# Fitting a minibinder to the helical face of a CBS domain protein

A protein surface that mixes hydrocarbon with charge poses two problems at once. A binder must cover the nonpolar side chains, and it must also compensate any charged group that it takes away from water. The site considered here, on a CBS domain-containing protein from Paracoccaceae, was of this kind: largely helical, with aliphatic residues and methionine set among acids and bases.

Target sequence: MRVEDIIAAKPHQEIYSVKKSSSIDAAVSELSNRKVGALIVSDDGKTLDGILSERDIIREMGKRGTACLGDNVGDLMTGTVSCCAKSDTADKVLETMTEGRFRHMPILDGGKIIGLISIGDVVKARLDDMARENSAMVDMIRGL

Starting minibinder, 64 residues: QEIDFDAFLDGDDEEDVERIAKGMSPDDARIFRLIIKELKEFDGEDLEEVKAEIRELLRRFARR

Modelled complex:
């Protein structure tokens, strides 16, 4: 199973992004309203400047309290981001996220943003495959 | 006996995890254990969203 298979199966493929100059307060509102765990940071909407996650904001709030809400996204974002391609396997992506302790990877094609894959996307896809092919997991599901 | 989805997804039933994993190929078992580990380490809305999607997947399989 590849990244392209996972994104093709999703009912909606909207990419939620913010600019580096946006406030953290605005980013929190966007994360909450869209019910996503991370935002792509891109000033031009085409190329990746970084990623900003809920965990990044919570960590900074732990240090500075609500004072961080007035910061710019560019100040808190992760600027060096592991990315994947459509041809990458789900298992490789999961292993990369686990090793790097991050939960989202931008999907790039020719240096341009085409999506964002979450660890939830990858886990769901692999569990679905395993459930179809594993009798022990199928028996557990049916027992429920 | 019905399995509690929340208890299973939270990883409280380690013996059940190993029972399921032993029924898999070595590569699938490794990935399955990694998935369960990640579900235990996730918190906040990411975890609830993943759990909700997995519950829906399991319900679809149960109807089959």
């Amino acid at each position: 199973m590849r990244v392209e298979d996972i994104i093709a199966a999703k009912p909606h493929q909207e990419i939620y992004s913010v600019k580096k100059s946006s406030s953290i307060d605005a980013a929190v509102s966007e994360l909450s309203n869209r019910k996503v765990g991370a935002l792509i940071v891109s000033d031009d909407g085409k190329t990746l400047d970084g990623i900003l996650s809920e965990r990044d904001i919570i960590r900074e709030m732990g240090k500075r309290g609500t004072a961080c809400l007035g910061d710019n996204v560019g100040d808190l974002m992760t600027g060096t981001v592991s990315c994947c391609a459509k041809s990458d396997t789900a298992d490789k992506v999961l292993e990369t996220m686990t090793e790097g302790r991050f939960r989202h990877m931008p999907i790039l094609d020719g240096g341009k943003i085409i999506g964002l894959i979450s660890i939830g996307d990858v886990v769901k896809a692999r569990l679905d495959d395993m459930a179809r092919e594993n009798s022990a997991m199928v028996d557990m599901i049916r027992g429920l | 006996q019905e399995i509690d989805f929340d208890a299973f997804l939270d990883g409280d039933d380690e013996e059940d995890v190993e029972r399921i994993a032993k029924g898999m190929s070595p590569d699938d078992a490794r990935i399955f254990r990694l998935i369960i580990k990640e579900l235990k380490e996730f918190d906040g809305e990411d975890l609830e969203e993943v759990k909700a999607e997995i519950r829906e997947l399991l319900r679809r399989f149960a109807r089959r």

Every structure below was predicted and every binding outcome inferred from those predictions, with nothing measured.

The starting binder met the target mainly through helices 3 and 4. On helix 3, I31, F32 and I35 together covered target V123, L127 and M130, while D28 and R30 formed salt bridges with target R126 and E95. On helix 4, I54 and L57 also lay against target L127. Each candidate was built from, and compared with, the best design so far, called the baseline.

## L34->S, D43->N, L57->E and A62->Y

With L34->S, D43->N, L57->E and A62->Y in place, predicted binding fell. The candidate could not be placed reliably on the target, so only the old contacts offered evidence. L34 on helix 3 had rested against target E95 and T98, and L57 against target L127 and D128. Loop residue D43 and A62 on helix 4 had only grazed the surface.

Serine offers little nonpolar area, and a glutamate at 57 might have been repelled by target D128, but no single cause could be separated out. The starting design remained the baseline.

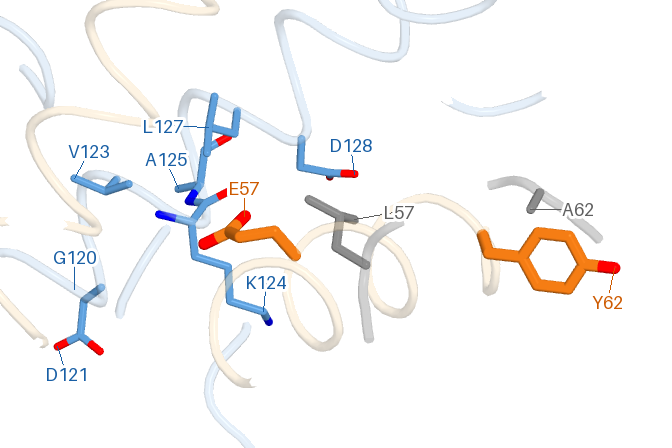
L57->E and A62->Y are overlaid on the earlier design's pose with target K124, L127 and D128, with old side chains gray, new ones orange and target residues blue. Each close-up shows one of several predicted models, with close polar atoms joined by dashes; the text follows the consensus of the predictions, so the two can differ.

## F42->L, D46->E, F61->L and R64->Q

Under F42->L, D46->E, F61->L and R64->Q, modelled binding to the target was better. In the loop between helices 3 and 4, L42 kept the phenylalanine's contact with target R103 but lost that with I119. On helix 4, position 46 exchanged a glancing contact with target H104 for equally light ones with R103 and I119. F61 had lain against target A131, R132 and I141, and R64 near target R142, whereas neither replacement had a consistent partner.

Relief of repulsion between the two arginines may have helped, although the gain belonged to the group. All four substitutions entered the baseline.

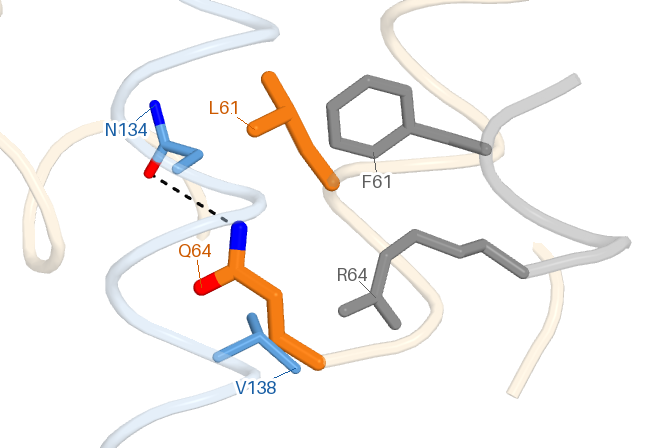
F61->L and R64->Q are shown with target N134 and V138, the old binder overlaid on the new pose.

## D43->N and E46->D

The candidate carrying D43->N and E46->D had lower predicted affinity than the baseline. No dependable pose emerged. Both original acids had brushed target R103, so neutralizing one and shortening the other may have weakened an electrostatic attraction. D43->N had now appeared in both candidates that lacked a reliable pose, though never alone. Neither substitution was kept.

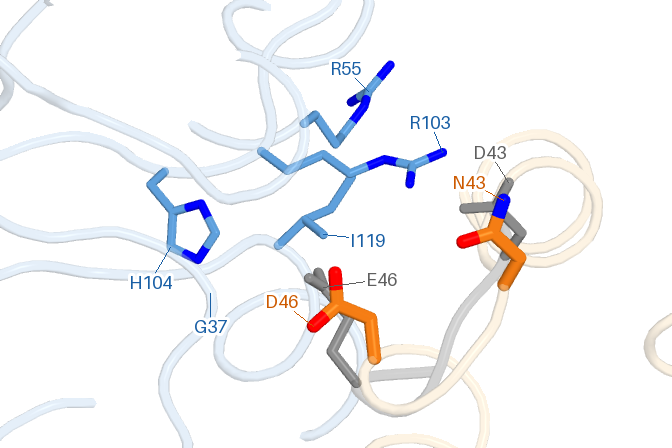
E46->D and D43->N are shown with target R55, R103, H104 and I119.

## E53->A

With E53->A in place, computed binding rose. On helix 4, the glutamate had packed against target K124 and formed a salt bridge with it, whereas alanine met target L127. Binder D28 and L57 gained contact with target M130, while I31, F32 and L42 lost contact with target E95, L127 and R103, respectively.

A surface salt bridge often contributes little, because both charges are already well solvated when apart. A small nonpolar residue probably let the helix settle more favorably over target L127. A53 was carried forward.

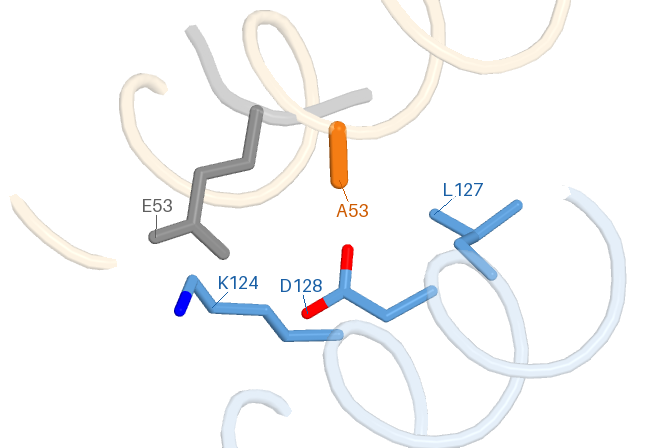
E53->A is shown with target K124, L127 and D128.

## L34->I

Under L34->I, predicted binding was essentially unaffected. Leucine on helix 3 had touched target L94, E95 and T98, and its isomer retained L94 and T98. Elsewhere, binder L61 moved from target N134 to V138. Either aliphatic shape seemed to serve this patch, and the baseline kept L34.

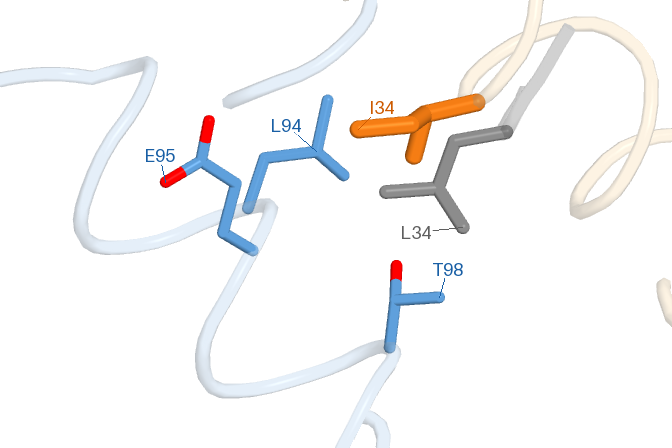
L34->I is shown with target L94, E95 and T98.

## R60->V

The R60->V candidate had higher computed affinity than the baseline. Arginine on helix 4 had leaned on target A131, whereas valine sat against target N134 and S135. Binder Q64 gained a hydrogen bond to target N134, although L34 loosened from target L94.

A compact side chain loses less freedom on binding than a long, flexible one, which may explain why valine suited even these polar neighbors. V60 joined the baseline.

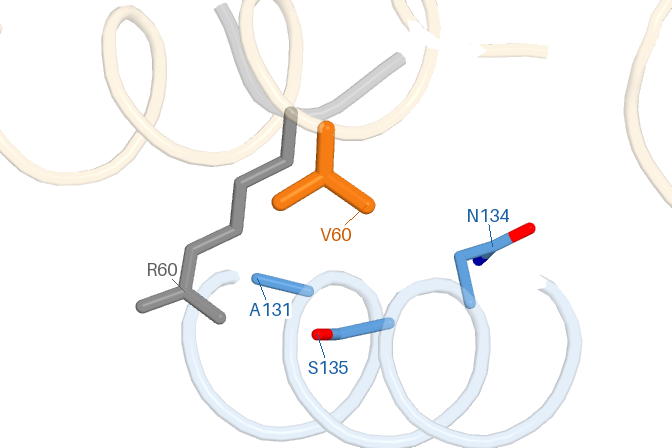
R60->V is shown with target A131, N134 and S135.

## D43->E

With D43->E in place, modelled binding stayed level. Neither acid made a lasting target contact from this loop position. Adding a methylene group while preserving the charge apparently mattered little, and D43 stayed.

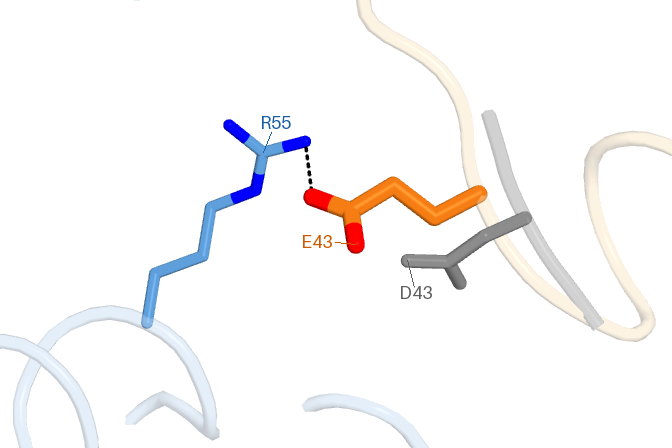
D43->E is shown with target R55.

## L42->A and E49->D

Under L42->A and E49->D, predicted binding was far worse. Loop residue 42 traded a faint contact with target I119 for one with R103. On helix 4, E49 had rested against target K124, which the shorter aspartate scarcely reached.

Nearby, binder E41 lost its salt bridge to target R55, and E46 lost hydrogen bonds to target S118 and the G120 backbone. Shortening the two side chains may have unsettled this polar network, at a cost that new packing of I31 against target L94 and R126 did not repay. The pair was discarded.

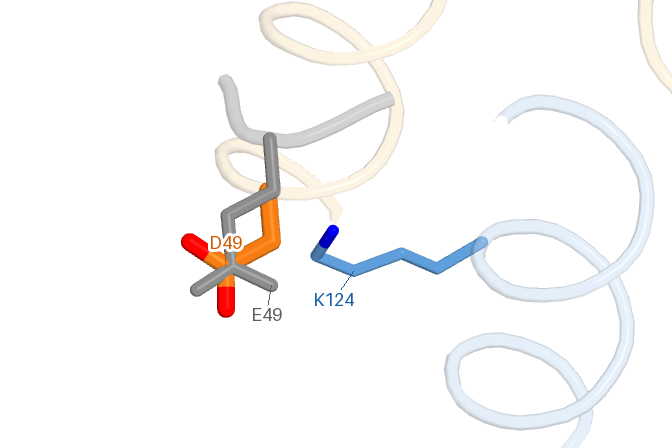
E49->D is shown with target K124.

## L34->I and L42->M

For the candidate combining L34->I and L42->M, expected affinity was higher than the baseline's. L34 by now only skimmed the target, whereas I34 packed against target L94 and T98. In the loop, methionine reached target V123, where leucine had merely grazed I119. Binder E46 gained a salt bridge to target R103 and lost its hydrogen bond to S118.

The earlier neutral result for L34->I suggested that methionine's longer, unbranched chain made the difference. The baseline had changed since then, however, so isoleucine may also have contributed. Both were adopted.

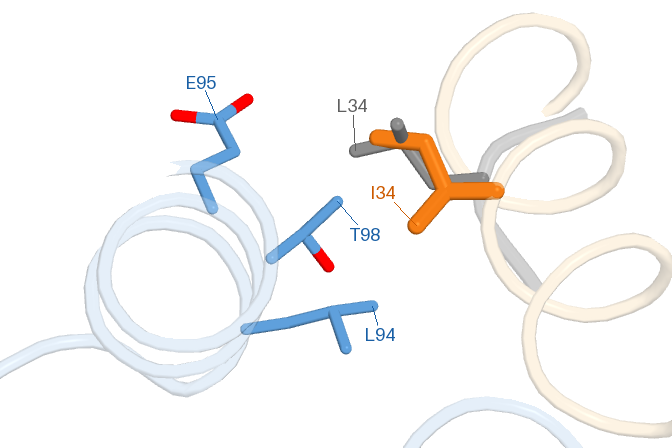
L34->I is shown with target L94, E95 and T98.

## D27->E and D28->Q

With D27->E and D28->Q in place on helix 3, predicted binding held about level. D27 had lacked a regular partner, and E27 approached the like charge of target D91. D28 had paired with target R126 while lying near the acidic E133. Glutamine gave up both that attraction and that repulsion, kept contact with target M130, and hydrogen-bonded to target E133 and N134. The effects seemed to balance, and the baseline stood.

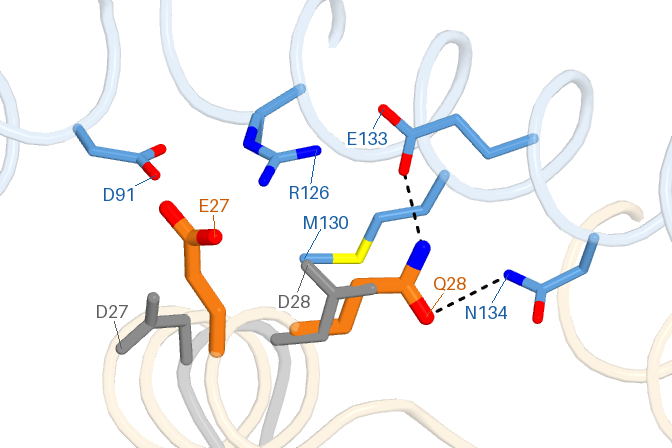
D28->Q and D27->E are shown with target D91, R126, M130, E133 and N134.

## D12->I and D28->Q

Under D12->I and D28->Q, computed binding was little changed. Loop position 12 had no persistent target contact with either side chain. Q28 again exchanged the salt bridge to target R126 for hydrogen bonds to E133 and N134, and binder E38 gained packing against target T98. The new contacts apparently only replaced what was lost, and neither substitution was retained.

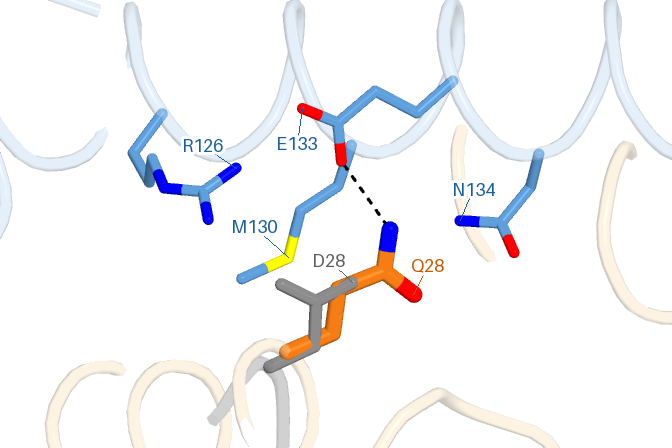
D28->Q is shown with target R126, M130, E133 and N134.

## A53->E and L61->Q

The candidate with A53->E and L61->Q had far lower predicted affinity than the baseline. On helix 4, E53 recovered its salt bridge to target K124 at the expense of contact with L127. L61 had lain against target N134, whereas Q61 only brushed target R132 and R142.

The binder shifted, bringing I20 onto target M137 and M140 but separating I35 from target V123 and weakening the contacts of E41 and E46 with target R55 and G120. The result agreed with the earlier preference for alanine at 53, although Q61 could have shared the blame. The baseline was unchanged.

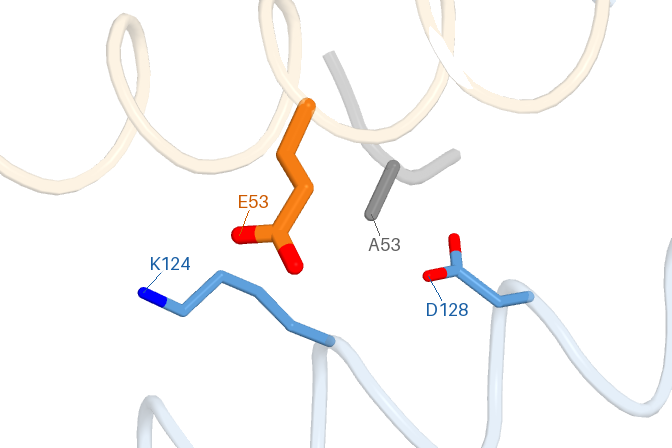
A53->E is shown with target K124 and D128, the old binder overlaid on the new pose.

## I31->K

With I31->K in place, modelled binding fell sharply. Isoleucine on helix 3 had spanned target D91 and M130. Lysine formed a salt bridge with target D91, but left M130 and brought its positive charge beside target R126. Binder I34 also lost contact with target T98.

Lost nonpolar packing and charge repulsion probably outweighed the gains, which included polar links from E41 and E46 to target R103 and S118. A new charge has to suit all of its neighbors. I31 was retained.

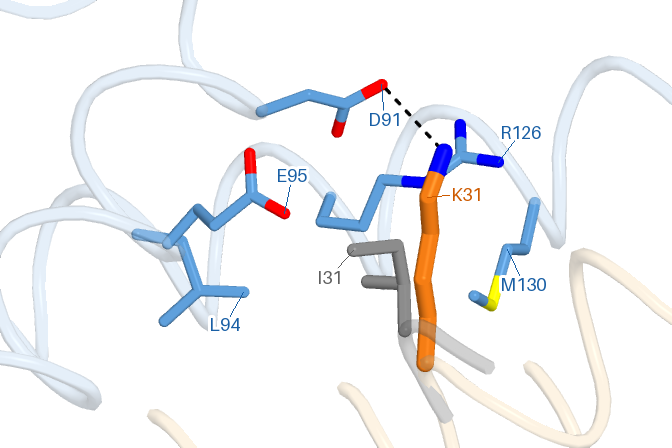
I31->K is shown with target D91, R126 and M130.

## R63->A

Under R63->A, predicted binding was about the same. Near the end of helix 4, arginine had formed a salt bridge with target D139 and a backbone hydrogen bond with target R142, whose like charge lay close by. Alanine had no lasting contact. Attraction and repulsion may have nearly cancelled, and the baseline kept R63.

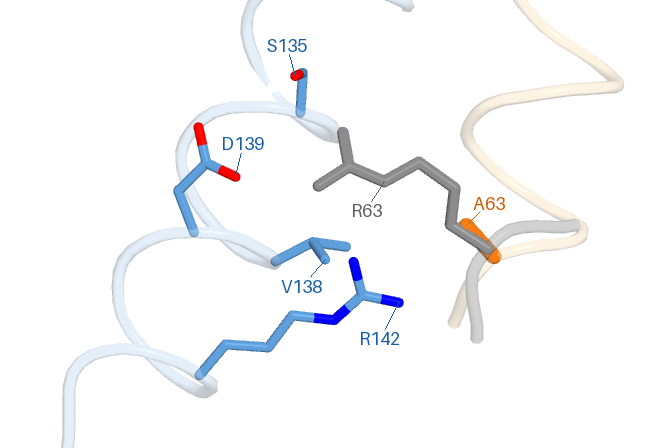
R63->A is shown with target S135, V138, D139 and R142.

## D28->Q

The candidate bearing D28->Q alone had a computed affinity similar to the baseline's. As before, this helix 3 residue stayed on target M130 and traded the salt bridge to R126 for hydrogen bonds to E133 and N134, while binder E38 packed against target T98. In isolation the exchange still appeared even, so its earlier companions had probably not been masking a benefit. D28 stayed.

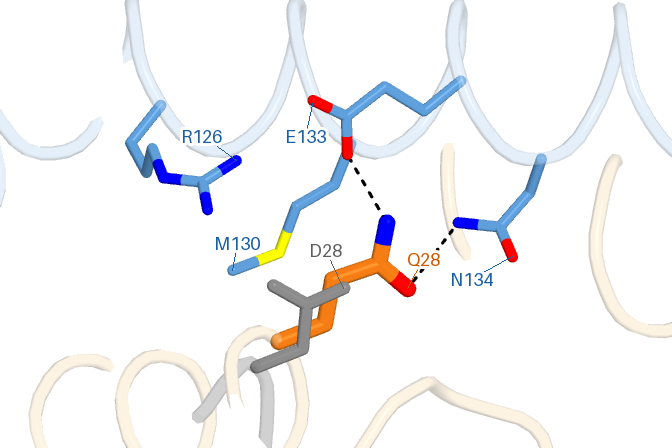
D28->Q is shown with target R126, M130, E133 and N134.

## L57->A and R63->Q

With L57->A and R63->Q in place on helix 4, predicted binding fell steeply. Leucine had covered target M130 and A131, whereas alanine hardly reached target D128. Q63 lost the arginine's links to target D139 and R142. The pose moved: F32 settled onto target L127 and M130, but V50 and A53 left target V123 and L127, and E41 lost its backbone hydrogen bond to target R55.

Because removing R63 had been tolerated, loss of the leucine's bulk was the likelier cause, though neither substitution was tested alone. Both were rejected.

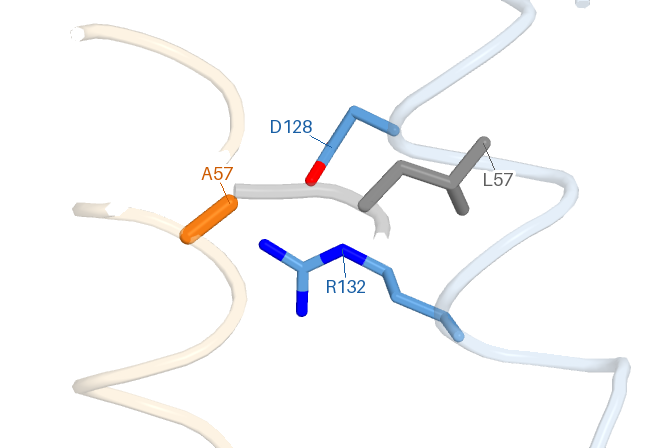
L57->A is shown with target D128 and R132, the old binder overlaid on the new pose.

## The design carrying L34->I, F42->M, D46->E, E53->A, R60->V, F61->L and R64->Q

The best design overall was the baseline established by L34->I and L42->M. Its predicted binding was far better than that of the start, and its interface was modelled with confidence.

Final sequence: QEIDFDAFLDGDDEEDVERIAKGMSPDDARIFRIIIKELKEMDGEELEEVKAAIRELLRVLARQ

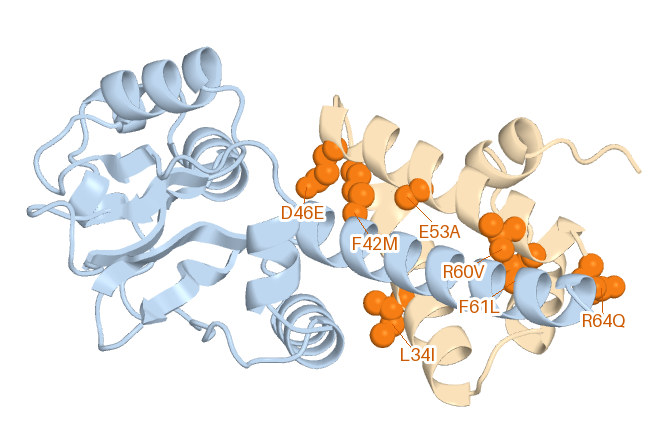
The whole final complex is shown with the target pale blue, the binder pale orange and the side chains that differ from the start as orange spheres.

The predictions favored a nonpolar core over target V123, L127 and M130, supplied by binder I31, I35, M42, V50, A53, I54 and L57, with I34 against target L94 and T98. Single substitutions supported isoleucine over lysine at 31, alanine over glutamate at 53 and, farther along helix 4, valine over arginine at 60. The case for long nonpolar side chains at 42 and 57 rested on combined changes.

Around that core, the favored design set binder acids E38, E41 and E46 against target R55 and R103, and binder R30 against target E95. Binder positions 12, 27, 28 and 63 tolerated the replacements tried, and 43 accepted either acid.

The predictions argued against placing charge in the core for the sake of a salt bridge. Less directly, they disfavored trimming binder position 42 or 57 to alanine, neutralizing 43, or shortening the glutamates at 46 and 49.